Side-chain substitutions in a minibinder against OBP

The target is OBP from Obtectomera.

Target sequence: MDGRICLLLVFLVGGSDAMTRAQLKNSAKMLKKNCMAKNSVTEDQIGNIEKGQFIEEKPVMCYIACIYQMMSIVKNNKLNYEASIKQVDMMYPNDLKESVKKSIENCKSVSDKYKDICEASYWTAKCIYEDNPKDFIFA

Starting minibinder sequence: SELLRRLIIIRELFKILLPEVKEKKKKAKNEDDKDEIVAFAHKYMVVIEKIAGPDLQEVVDKMRDEAEEELQ

Here is the predicted structure of the unmutated complex.
Amino acid sequence: MDGRICLLLVFLVGGSDAMTRAQLKNSAKMLKKNCMAKNSVTEDQIGNIEKGQFIEEKPVMCYIACIYQMMSIVKNNKLNYEASIKQVDMMYPNDLKESVKKSIENCKSVSDKYKDICEASYWTAKCIYEDNPKDFIFA
Amino acid sequence: SELLRRLIIIRELFKILLPEVKEKKKKAKNEDDKDEIVAFAHKYMVVIEKIAGPDLQEVVDKMRDEAEEELQ
């Protein structure tokens, strides 16, 4: 309890500086290691997702779902549009926020086609990448 | 002086984070508990990276690696 209150106070005092692309990825390093271990994937399988390499294999899909789950954008085992917008507003570089939010909006219906969160996450991430490859960030 | 203040704050955040992660790992019973620990640590790292900025990124990388080794 006290640690969370101290963290919030430090965050408020320290300001709300936007993160760079590198800072965003660095903050997620622990999530990446955890999700790689859980889904038994290697760097070769997932390390180039940010560059558009979406290997169509179930473990890779579940890795992407794991990242989304750890980022708190999965609610009731479904991708949540409002939660994803909140995460972009809180964390993304200022110059990327509007473009990334637009790509999420353009792709928000993709997940409706899948009951499996792994498949929903994979095809949604791929849709977002293809909508604007330049501004796509992934772990 | 500002850089030093940022460094002090970052060090204090790691000092709070590390014992809490260790305690949570002792109590973890399943994969959901382990996922919660990682999500908890991630929230701290977001704040740490924001405070560090580009000037202290290398220092934070070193501190993170050291913390991860200690937690193994």

All structures are predicted, and the binding outcomes are computed from their interfaces rather than measured.

A41F/M45T versus the starting design, the initial reference: the predicted advantage goes to the reference. On binder helix 2, A41 rests against target M30, while M45 grazes target S27 and M30. The mutant has no reliable bound model, and either the bulky ring or the shorter, polar threonine could be responsible.

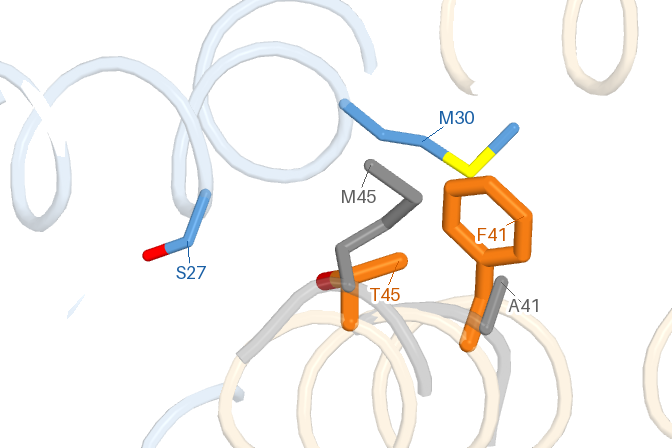
A41F/M45T beside target S27 and M30, with old side chains gray, new ones orange and target residues blue. Each close-up shows one of several predicted models, with close polar atoms joined by dashes; a bond that most other predictions lack is treated as absent in the text.

If A39K is made, binding is predicted to be better. Alanine on helix 2 scarcely reaches target M70, whereas lysine lies against it, probably using its long hydrocarbon stem. This mutant becomes the reference.

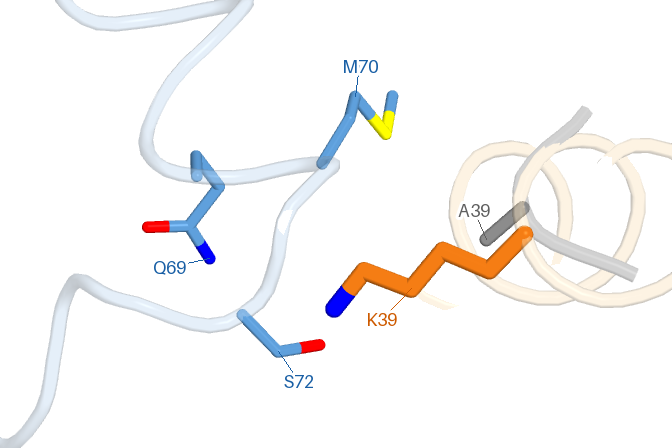
A39K with target Q69, M70 and S72.

After D35K/E49M, the binder is expected to show a large loss in affinity. On helix 2, D35 forms a salt bridge with target K38, and E49 meets target N26 and S27 and has a backbone hydrogen bond with Q23. No dependable complex emerges. Charge repulsion at K38 and lost polarity at binder position 49 are both plausible causes.

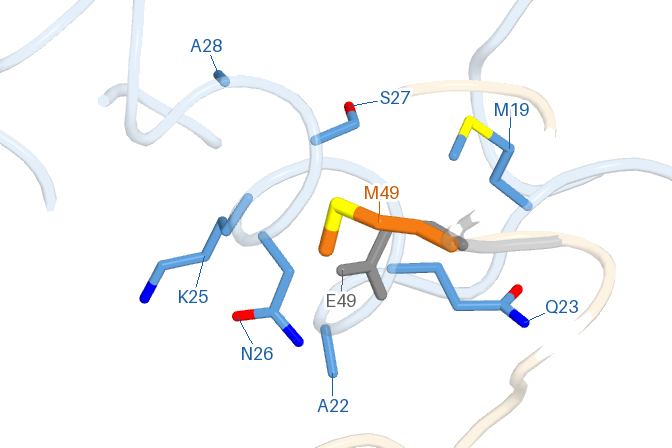
E49M, overlaid on the reference pose, near target Q23, N26 and S27.

As modelled, A41D is a large loss for binding. The mutant's placement is uncertain, but a carboxylate probably suits the nonpolar side chain of target M30 poorly. Together with the phenylalanine mutant, this suggests a small, nonpolar site.

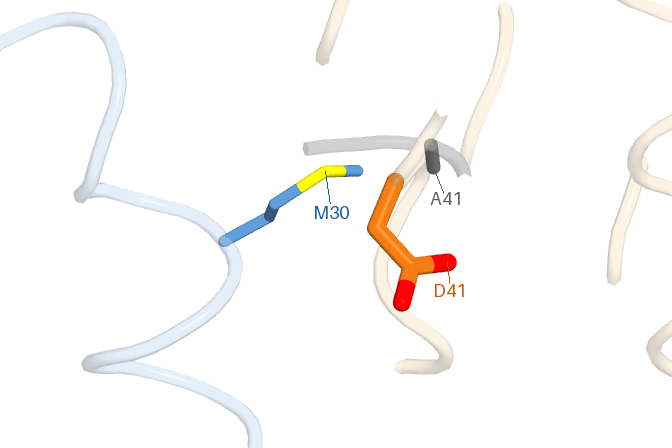
A41D, overlaid on the reference pose, beside target M30.

Introduce V47L/K50R and the result is no real shift in predicted binding. At helix 2 position 47, contact moves from target V10 and F11 to L9. Arginine preserves the lysine's hydrogen bond to the target D17 backbone and its contact with M19. Elsewhere, binder I9 meets target L12, and binder E20 approaches the like-charged target D2. Both substitutions conserve side-chain character, which may explain the tie, and neither is kept.

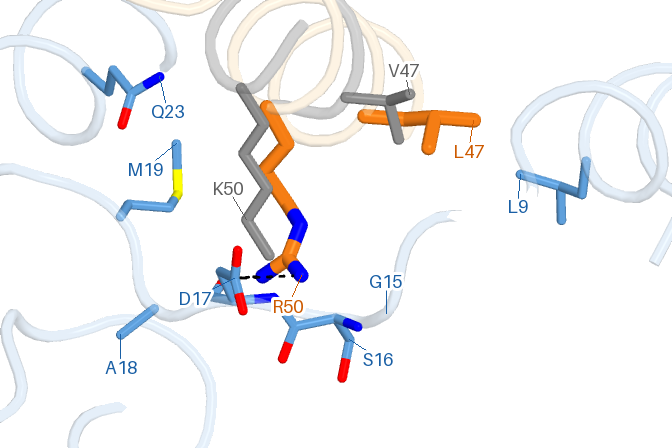
V47L/K50R with target L9, D17 and M19.

H42V versus the reference: a large predicted advantage to the reference. Histidine, midway along helix 2, touches both target L31 and M71. Valine retains only L31, apparently being too short to span the pair.

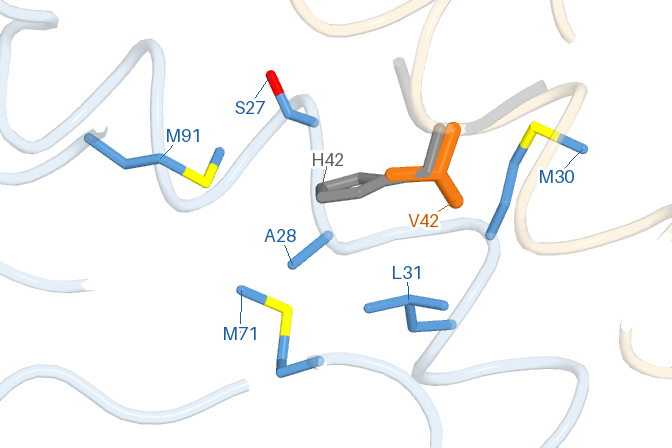
H42V with target L31, M71 and their neighbours.

If E49D is made, binding is expected to be poorer. Aspartate keeps the backbone hydrogen bond with target Q23 and adds bonds to N26 and the S27 backbone. However, packing against N26 disappears, and binder V38 loses target L31. The shorter side chain may gain its hydrogen bonds at the expense of fit along the helix.

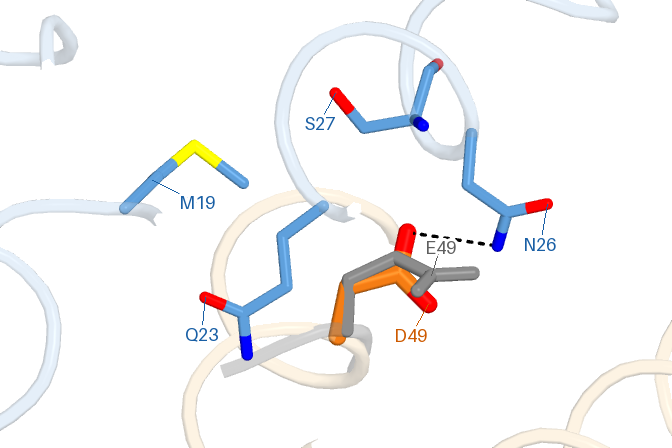
E49D with target Q23, N26 and S27.

After M45K, computed affinity falls far below that of the reference. Methionine only brushes target S27 and M30, yet the lysine mutant cannot be placed with confidence. As both replacements tried here are polar, the position may need a nonpolar side chain.

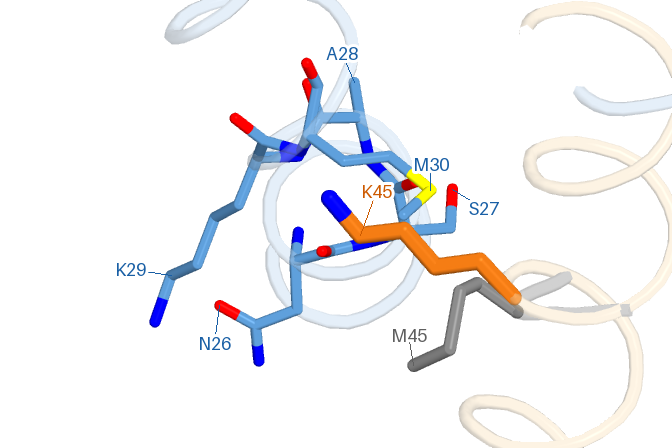
M45K, overlaid on the reference pose, near target S27, K29 and M30.

By prediction, D35N/E49R is a major loss for binding. Asparagine removes the charge that pairs with target K38, and arginine brings a longer, positive side chain to target N26 and S27. Without a trustworthy bound structure or either substitution tested alone, their effects cannot be separated.

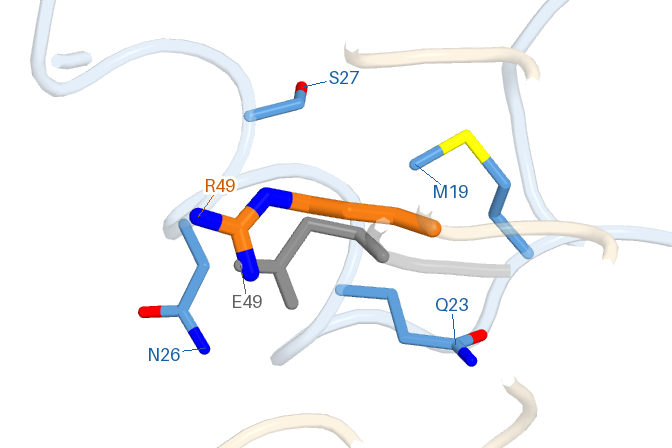
E49R with target M19, Q23, N26 and S27.

Introduce G53F and a steep decline in modelled binding follows. The glycine sits in the loop after helix 2, just touching target Q23. The mutant finds no well-defined binding mode, perhaps because the ring lacks room or the loop needs glycine's backbone freedom.

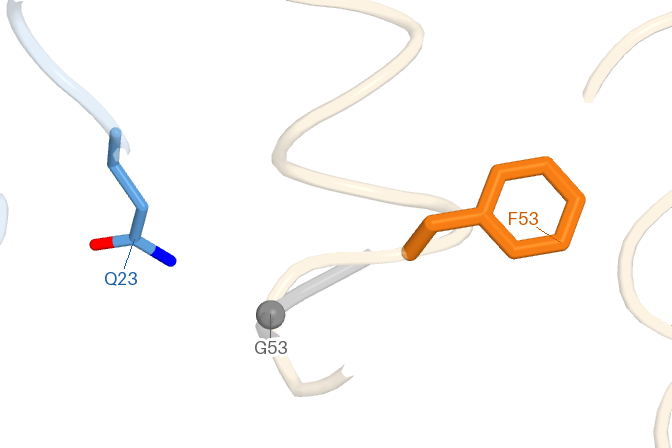
G53F, overlaid on the reference pose, beside target Q23.

V46H versus the reference: the predictions strongly favor the reference. This helix 2 valine makes a hydrophobic contact with target M19. The mutant's geometry is unresolved, but a larger, polar imidazole probably fits that surface badly.

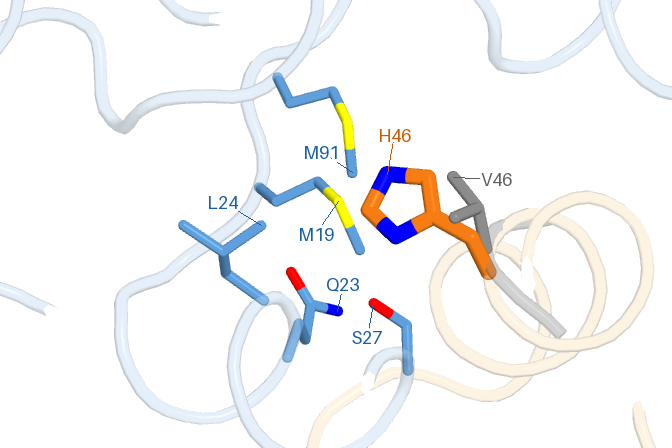
V46H, overlaid on the reference pose, near target M19, S27 and M91.

If K50H is made, predicted binding is much poorer. Lysine reaches a target loop, donating a hydrogen bond to the D17 backbone while lying along M19. Histidine yields no convincing complex. Since arginine kept both contacts, a long, flexible, positive donor seems to be needed.

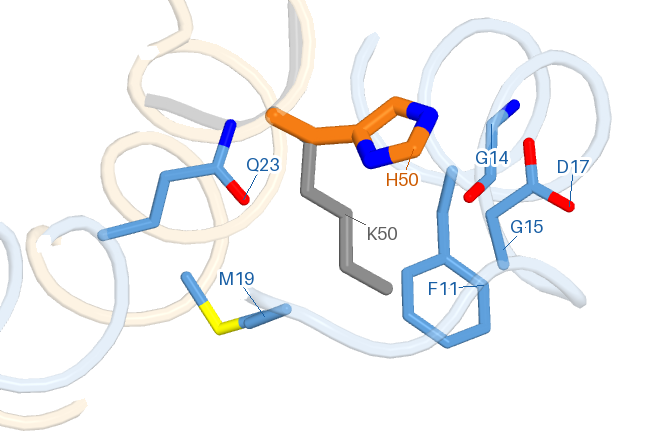
K50H, overlaid on the reference pose, near target G14, D17 and M19.

After K43P, the binder is expected to gain affinity over the reference. Lysine on helix 2 only skims target L7, and proline has no persistent contact in this model. The additions lie elsewhere: binder D35 hydrogen-bonds to target N34, binder H42 bonds to the target S27 backbone, and binder V46 meets target M91. Proline usually disrupts helices, but here it may adjust the helix so that its neighbours sit better. K43P joins A39K in the reference.

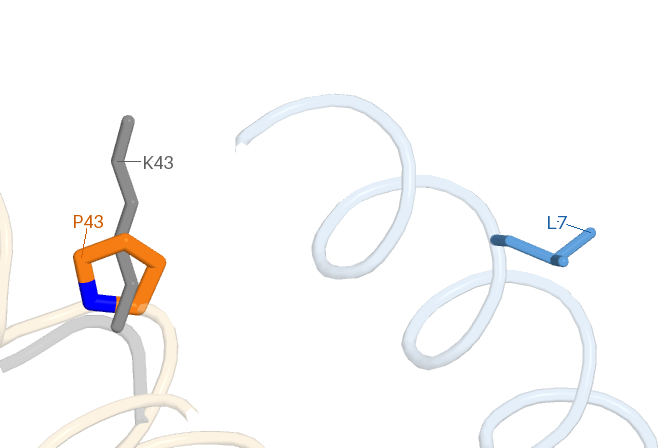
K43P beside target L7.

On the computed evidence, V38Y is a loss for binding. Valine on helix 2 nestles among target L31, N34 and M70. Tyrosine keeps the first two but exchanges M70 for M30, suggesting that its ring is too large for the original niche.

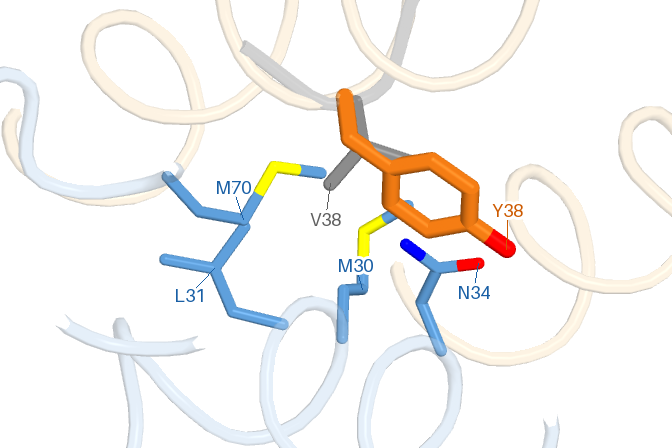
V38Y with target M30, L31, N34 and M70.

Introduce Y44W and predicted binding drops sharply. The helix 2 tyrosine has no stable partner in the reference, whereas tryptophan touches target G3. On helix 3, binder Q57 gains target N26 and binder D61 forms a salt bridge with target K29, but binder R64 loses target M30. The hydrogen bonds that came with K43P also vanish. The larger ring may shift the binder into a less favorable position.

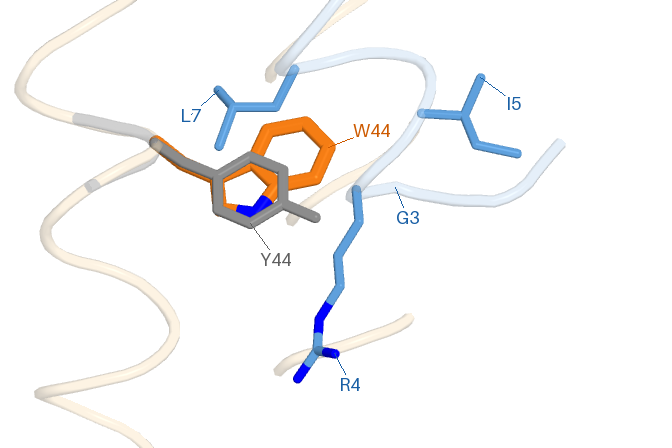
Y44W with target G3, R4, I5 and L7.

L13H/K50S versus the reference: the modelled advantage lies heavily with the reference. L13 on binder helix 1 contacts target L8, while binder K50 engages target S16, D17, M19 and Q23. The mutant has no reliable bound arrangement. Serine's short reach fits the earlier reading of position 50, although a polar histidine beside target L8 may also contribute.

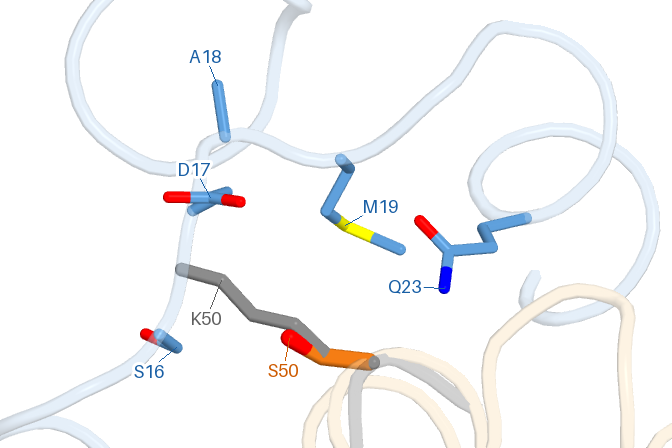
K50S, overlaid on the reference pose, near target S16, D17, M19 and Q23.

If R11E/I48L is made, binding is predicted to improve. Neither position 11 on helix 1 nor position 48 on helix 2 holds a lasting target contact before or after, and binder H42 loses its hydrogen bond to target S27. The contacts do not explain the gain, and neither substitution can be credited alone. Both are kept.

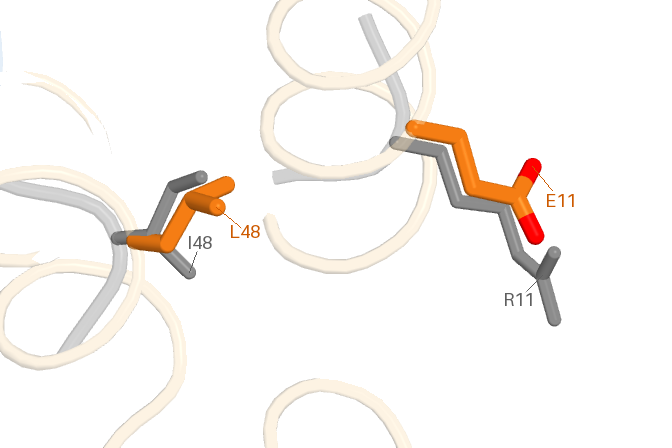
R11E/I48L, with no target residue close enough to be drawn.

The best design overall is R11E/A39K/K43P/I48L, which has a confidently modelled interface and is predicted to bind far better than the starting design.

Final sequence: SELLRRLIIIEELFKILLPEVKEKKKKAKNEDDKDEIVKFAHPYMVVLEKIAGPDLQEVVDKMRDEAEEELQ

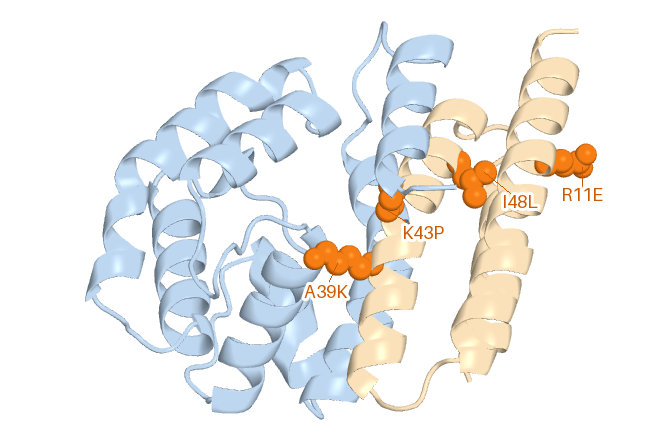
The final complex, with the target pale blue, the binder pale orange and the side chains of R11E/A39K/K43P/I48L as orange spheres.

The predictions favor an interface carried by binder helix 2 against a methionine-rich target surface. Compact nonpolar side chains suit binder V38, A41 and V46, which face target L31 and M70, M30, and M19 and M91, respectively. Greater reach suits binder K39 against target M70, binder H42 across target L31 and M71, and the uncharged binder M45 against target M30. Proline at binder position 43, which touches target L7 in the final model, and the R11E/I48L pair are also favored, possibly through indirect effects.

Among the binder's polar positions, the predictions favor glutamate at 49 beside target N26 and S27, and a long, positive donor at 50 for the target D17 backbone. An acid at 35 opposite target K38 also appears useful, although it is never changed alone. The changes to avoid in the binder are added bulk at 38, 44 and 53, charge or polarity at 41, 45 and 46, and shorter side chains at 42, 49 and 50.